A phenylalanine sitting just before the last of four finger cysteines is the most distinctive residue at this binding site. It belongs to the target, a DksA/TraR C4-type zinc finger domain-containing protein from Burkholderiales, and the binder is an antibody Fv. Every structure and binding outcome here is a computer prediction, not a measurement.

Target sequence: MRSLLRHRLDDLERRLLDMSQTIDVLLRESAGDSASGWTARDSVPRSRTVETALSEVRTALARFEDGSYGLCGTCGAPIEPERLASRPQVLRCRFCEQQG

Starting binder: VH: QVQLQQSGAELVRPGTSVKVSCKASGYTFTKYPMQWIKQRPGQGLEWIGVILTGNGGTDYNANFKGKATLTADKSSSIVYMQLSSLTSDDSAVYFCARALQPHTLIFVYWGQGTTLTVSS VL: DVVMTQTPLSLPVSLGDQASISCSSSQSLLYLDTMNFLHWYLQKPGQSPKLLIYKASNRFSGVPDRFSGSGSGTYFTLKISRVEAEDLGVYFCSQTLTLHVTFGGGTKLEIK

Residues are numbered sequentially along each chain, not by an antibody scheme. Each candidate is made from the running best, initially the starting binder, and compared with it.

Q: Heavy-chain G57, in CDR-H2, only grazes target F95 and Q99. Is the G57L candidate predicted to bind better or worse than the running best?

A: Worse; predicted binding drops, and glycine stays. The candidate cannot be placed reliably on the target, so its contacts are unknown. The loop may need glycine's flexibility or small size.

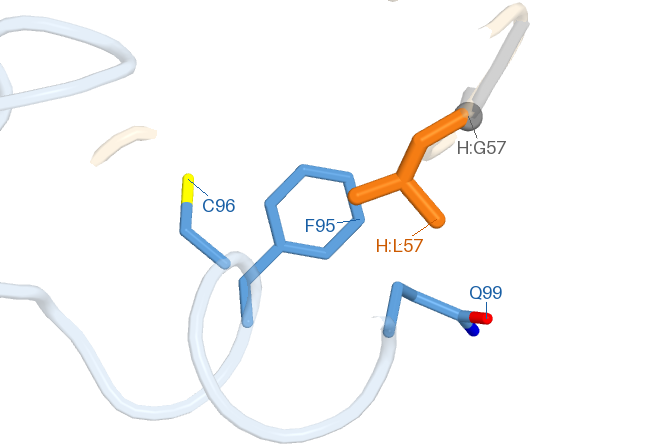
Heavy-chain G57L near target F95, C96 and Q99, with the old residue gray, the new one orange and the target blue. Only one of the repeated predictions is pictured each time, with dashes for its possible hydrogen bonds; the description keeps to bonds found in a majority of the models.

Q: Light-chain T34, in CDR-L1, rests against target R2. Is predicted binding lower or higher after T34E?

A: Higher, and this candidate becomes the running best. Glutamate keeps the contact with R2 and adds a salt bridge to it, while light-chain Y31 gains contact with target P81. Pairing opposite charges is the likely benefit.

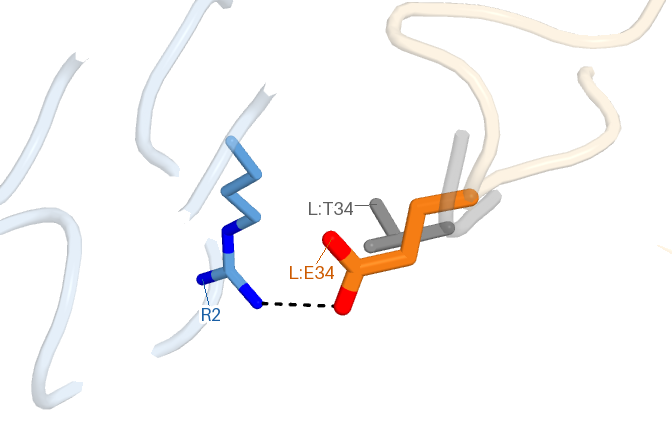
Light-chain T34E beside target R2.

Q: Heavy-chain L52, in CDR-H2, nestles against target T74, F95 and Q99. Following L52W, how does the candidate compare with the running best?

A: It is predicted to bind far worse, and leucine is kept. No dependable complex emerges. Leucine already fits among several target residues, so the much larger indole ring probably lacks room.

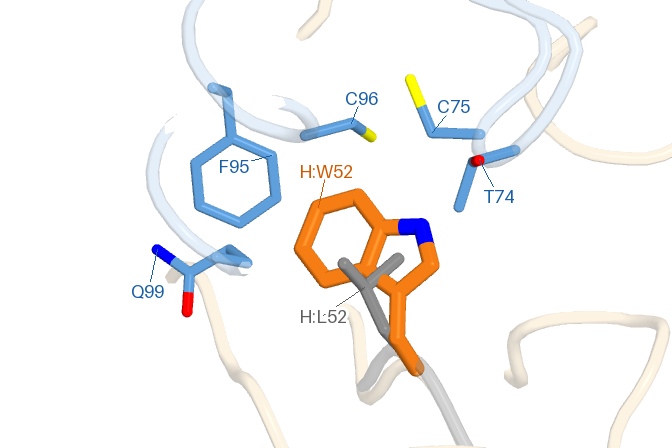
Heavy-chain L52W, overlaid on the earlier design's pose, with target T74, C75, F95, C96 and Q99.

Q: Heavy-chain H103, in CDR-H3, touches target S68, and light-chain T98, in CDR-L3, brushes target A77 and P78. How do heavy-chain H103I and light-chain T98Y together alter the interaction?

A: The modelled interaction is greatly diminished, and neither mutation is kept. The binding geometry is uncertain. Isoleucine removes polar groups beside a serine and tyrosine adds bulk, but their effects cannot be separated.

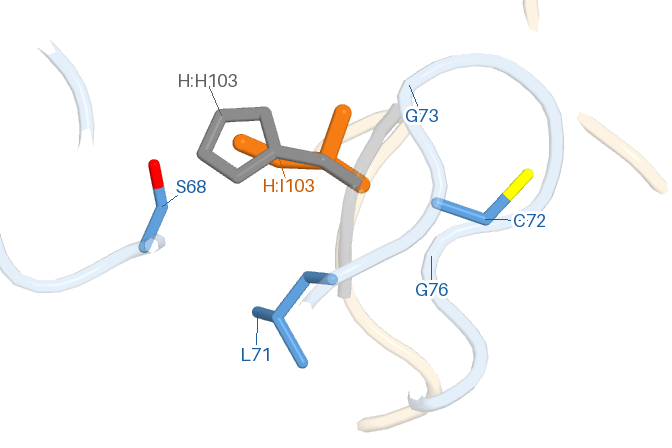
Heavy-chain H103I with target S68, L71, C72, G73 and G76.

Q: Heavy-chain T104, in CDR-H3, lightly touches target L71, C75 and G76. Should the T104S candidate be expected to bind better or worse?

A: Neither; predicted binding is about the same, and threonine stays. Serine still skims C75 and G76. Heavy-chain P102 loses its backbone hydrogen bond with target G76, while heavy-chain L52 gains contact with target C75 and light-chain D33 with target M1. These shifts may offset one another, and threonine's methyl group seems to matter little.

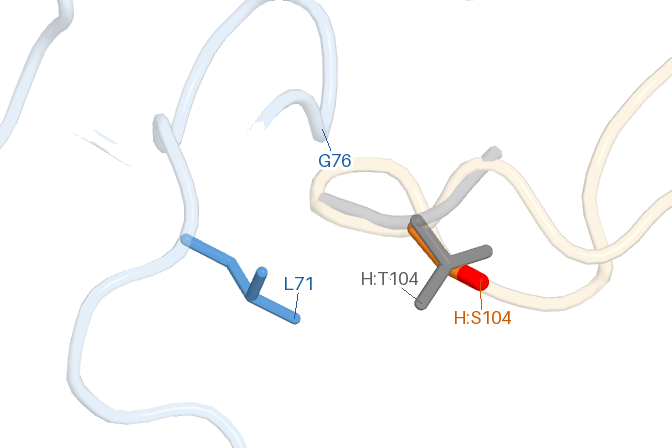
Heavy-chain T104S near target L71 and G76.

Q: In CDR-H3, heavy-chain H103 contacts target S68, and heavy-chain L105 lies against target G76 and A77. Is computed binding lower or higher after H103R plus L105W?

A: Higher, and both mutations enter the running best. Arginine forms a salt bridge with target D66 and a hydrogen bond to S68, and lies along target R63, S68, C72 and G73, although R63 shares its positive charge. Tryptophan covers the target stretch from C75 to P78. Heavy-chain P33 now meets target C75 and light-chain L97 meets target P78, while light-chain L99 loses target C75 and A77. The new polar bonds, the broader coverage or both could explain the gain.

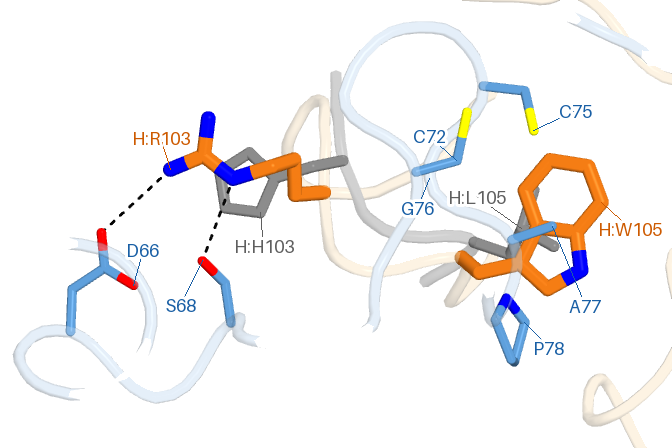
Heavy-chain H103R and L105W with target D66, S68, C72, C75, G76, A77 and P78.

Q: Heavy-chain T58, in CDR-H2, has only glancing contact with target F95 and Q99. Following T58L, how does the candidate compare with the running best?

A: Its predicted binding is far worse, so threonine remains. No reliable pose is found, and the faint original contacts do not explain so large a loss. Threonine may help shape its own loop.

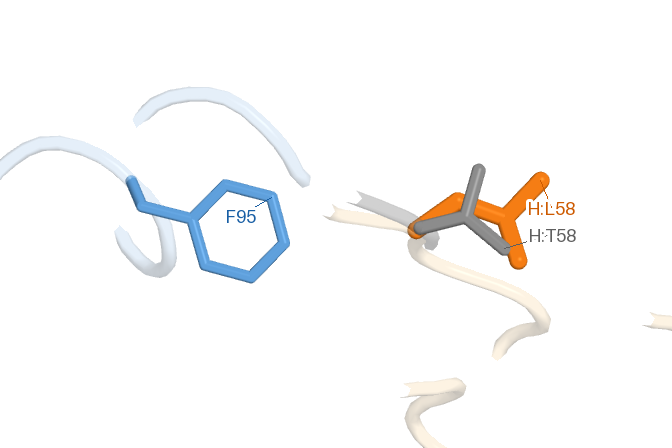
Heavy-chain T58L, overlaid on the earlier design's pose, near target F95.

Q: Heavy-chain P102, in CDR-H3, just reaches target C75 and G76, and light-chain L97, in CDR-L3, leans on target P78. What do heavy-chain P102R and light-chain L97P do to the interaction?

A: They sharply weaken it in the prediction, and both are discarded. The complex cannot be modelled with confidence. Because proline restricts the backbone, removing it from one loop or adding it to another could distort the binding surface.

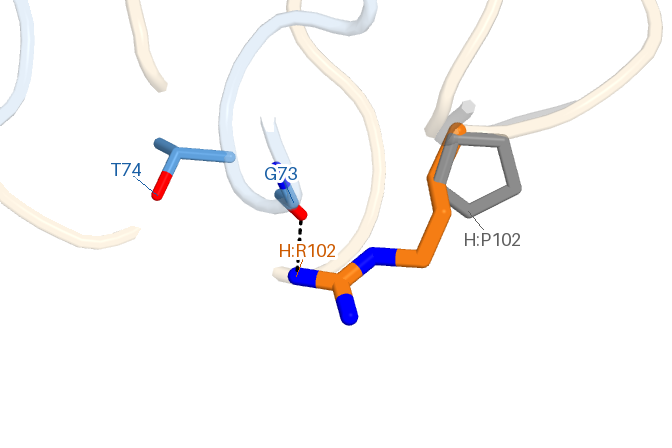
Heavy-chain P102R near target G73 and T74.

Q: Heavy-chain R103 bonds with target D66 and S68 and touches R63, C72 and G73, while light-chain F37, in CDR-L1, sits against target L71 and P78. Would a candidate with heavy-chain R103I and light-chain F37W be predicted to bind better or worse?

A: Far worse; the running best is unchanged. No trustworthy placement results. Isoleucine cannot supply arginine's polar bonds, and tryptophan may crowd the space phenylalanine occupies. Either or both could be responsible.

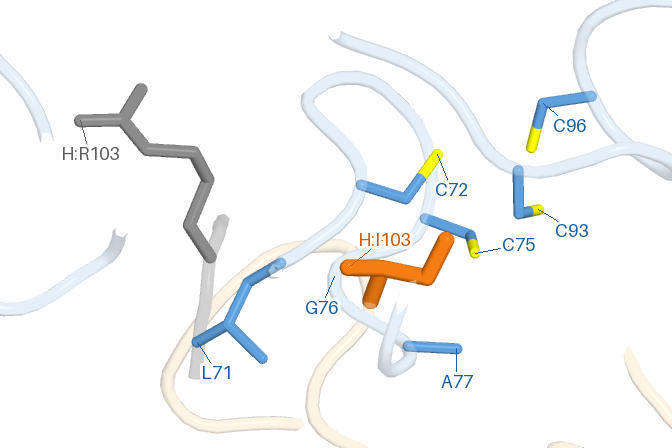
Heavy-chain R103I, overlaid on the earlier design's pose, with target L71, C72, C75, G76, A77, C93 and C96.

Q: Light-chain Y31, in CDR-L1, hydrogen-bonds to the backbone of target G70 and I79 and contacts G70, P78 and P81. Light-chain L99, in CDR-L3, touches target F95. Is modelled binding lower or higher after Y31A plus L99W?

A: Much lower, and neither mutation is carried forward. The new contacts are too uncertain to describe. Alanine removes both tyrosine's ring and its hydroxyl, a plausible cost, though tryptophan's bulk may also contribute.

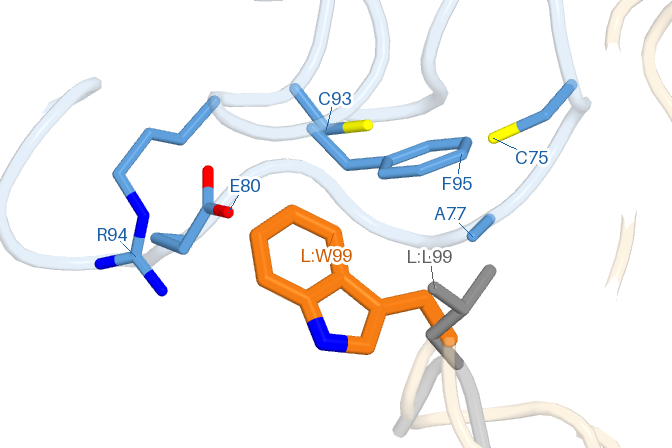
Light-chain L99W with target C75, A77, E80, C93, R94 and F95.

Q: Light-chain L32, in CDR-L1, tucks against target M1, Y69 and L84. Following L32W, how does the candidate compare with the running best?

A: It is expected to bind far worse, and leucine stays. The prediction settles on no clear arrangement. Tryptophan is hydrophobic, like this patch, so its size or shape is the likelier problem.

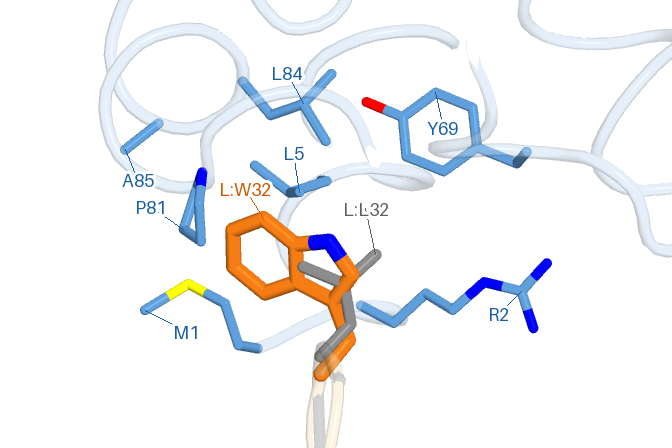
Light-chain L32W with target M1, R2, L5, Y69, P81, L84 and A85.

Q: Heavy-chain A99, at the start of CDR-H3, makes no consistent contact with the target. How does A99Q alter the interaction?

A: The predicted interaction is enhanced, and A99Q joins the running best. Glutamine hydrogen-bonds to the backbone of target C75, while light-chain L97 loses contact with target P78. The longer polar side chain apparently helps by reaching a backbone group that alanine cannot use.

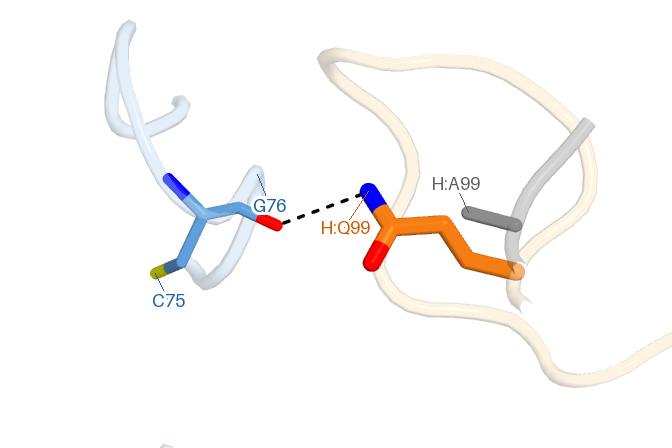
Heavy-chain A99Q beside target C75 and G76.

Q: Light-chain L99 rests on target F95. Is the L99P candidate predicted to bind better or worse than the running best?

A: Worse; computed binding drops, and leucine is retained. Proline has no lasting target contact, and heavy-chain W105 loses target P78, although light-chain L97 regains it. Losing the hydrophobic contact with F95 probably hurts, and proline may also reshape the loop.

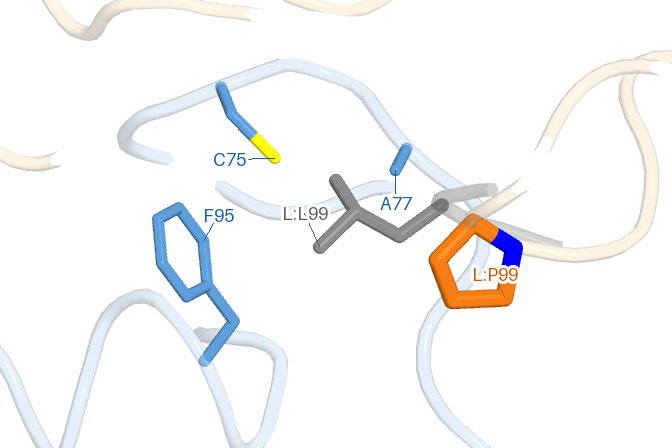
Light-chain L99P with target C75, A77 and F95.

Q: Light-chain Y31 bonds to the target backbone at G70 and I79 and touches target P78 and P81, while light-chain L32 meets target M1, Y69 and L84. Is predicted binding lower or higher after Y31S plus L32V?

A: Far lower, so both original residues remain. There is no convincing model of the complex. Serine has a hydroxyl and valine is hydrophobic, but each is shorter than the residue it replaces, and either may fail to reach its partners.

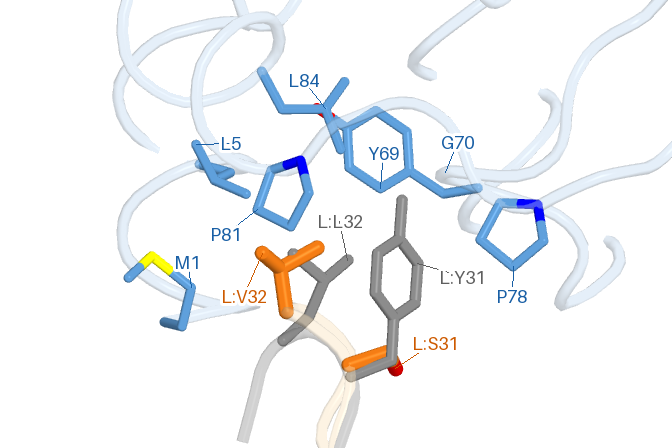
Light-chain Y31S and L32V, overlaid on the earlier design's pose, with target M1, L5, Y69, G70, P78, P81 and L84.

Q: Heavy-chain W105 spreads over target C75, G76, A77 and P78. Following W105M, how does the candidate compare with the running best?

A: It is predicted to bind comparably, and tryptophan stays. Methionine touches G76 and A77, and its backbone hydrogen-bonds with that of G76. The large ring therefore seems dispensable. This hints that heavy-chain H103R drives the earlier paired gain, though no candidate tests that mutation alone.

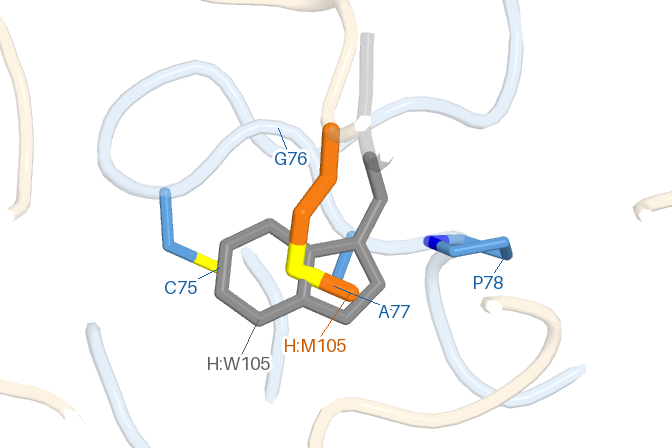
Heavy-chain W105M with target C75, G76, A77 and P78.

Q: Light-chain L32 sits against target M1, Y69 and L84. How does L32N alter the interaction?

A: The computed interaction is greatly diminished, and leucine is kept. No pose is secure enough to interpret. Asparagine is close to leucine in size but polar, so together with L32W this suggests that the patch needs both hydrophobic character and a close fit.

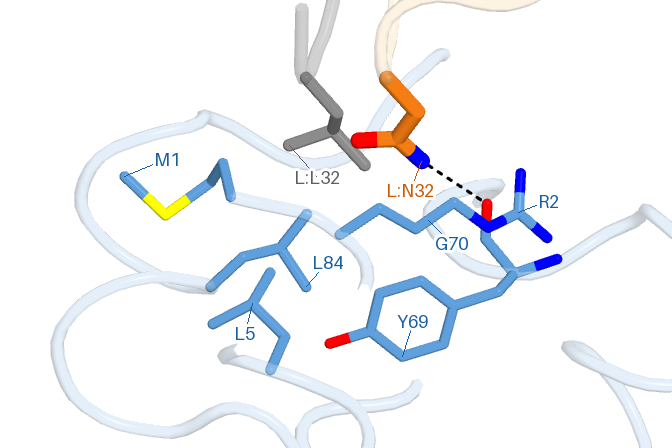
Light-chain L32N with target M1, R2, L5, Y69, G70 and L84.

The best design overall carries heavy-chain A99Q, H103R and L105W with light-chain T34E. It is predicted to bind far better than the starting binder, and its interface is modelled with moderate confidence.

Final binder: VH: QVQLQQSGAELVRPGTSVKVSCKASGYTFTKYPMQWIKQRPGQGLEWIGVILTGNGGTDYNANFKGKATLTADKSSSIVYMQLSSLTSDDSAVYFCARQLQPRTWIFVYWGQGTTLTVSS VL: DVVMTQTPLSLPVSLGDQASISCSSSQSLLYLDEMNFLHWYLQKPGQSPKLLIYKASNRFSGVPDRFSGSGSGTYFTLKISRVEAEDLGVYFCSQTLTLHVTFGGGTKLEIK

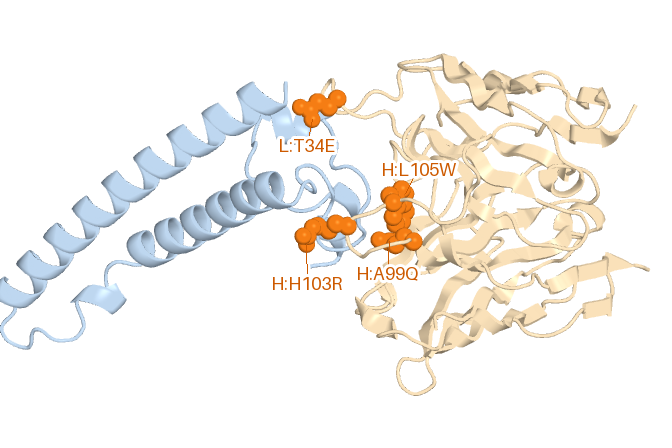
The whole final complex, with the target pale blue, the binder pale orange and the side chains that differ from the start as orange spheres.

Against this target, the predictions favor polar side chains that reach specific partners: an acidic residue at light-chain 34 for target R2, glutamine at heavy-chain 99 for the target C75 backbone, and probably arginine at heavy-chain 103 for target D66 and S68.

They also favor medium-sized hydrophobic side chains, with leucine at light-chain 32 against target M1, Y69 and L84, and at heavy-chain 52 and light-chain 99 around target F95. Light-chain Y31 and F37 supply aromatic contacts with target P78, and the tyrosine also bonds to the target backbone. Both look worth keeping, though each is changed only alongside another mutation. Heavy-chain 105 accepts tryptophan or methionine, and heavy-chain 104 threonine or serine.

The predictions disfavor tryptophan at heavy-chain 52 or light-chain 32, a polar residue such as asparagine at light-chain 32, leucine at heavy-chain 57 or 58, and proline at light-chain 99. Even a position that scarcely meets the target may not tolerate a larger side chain.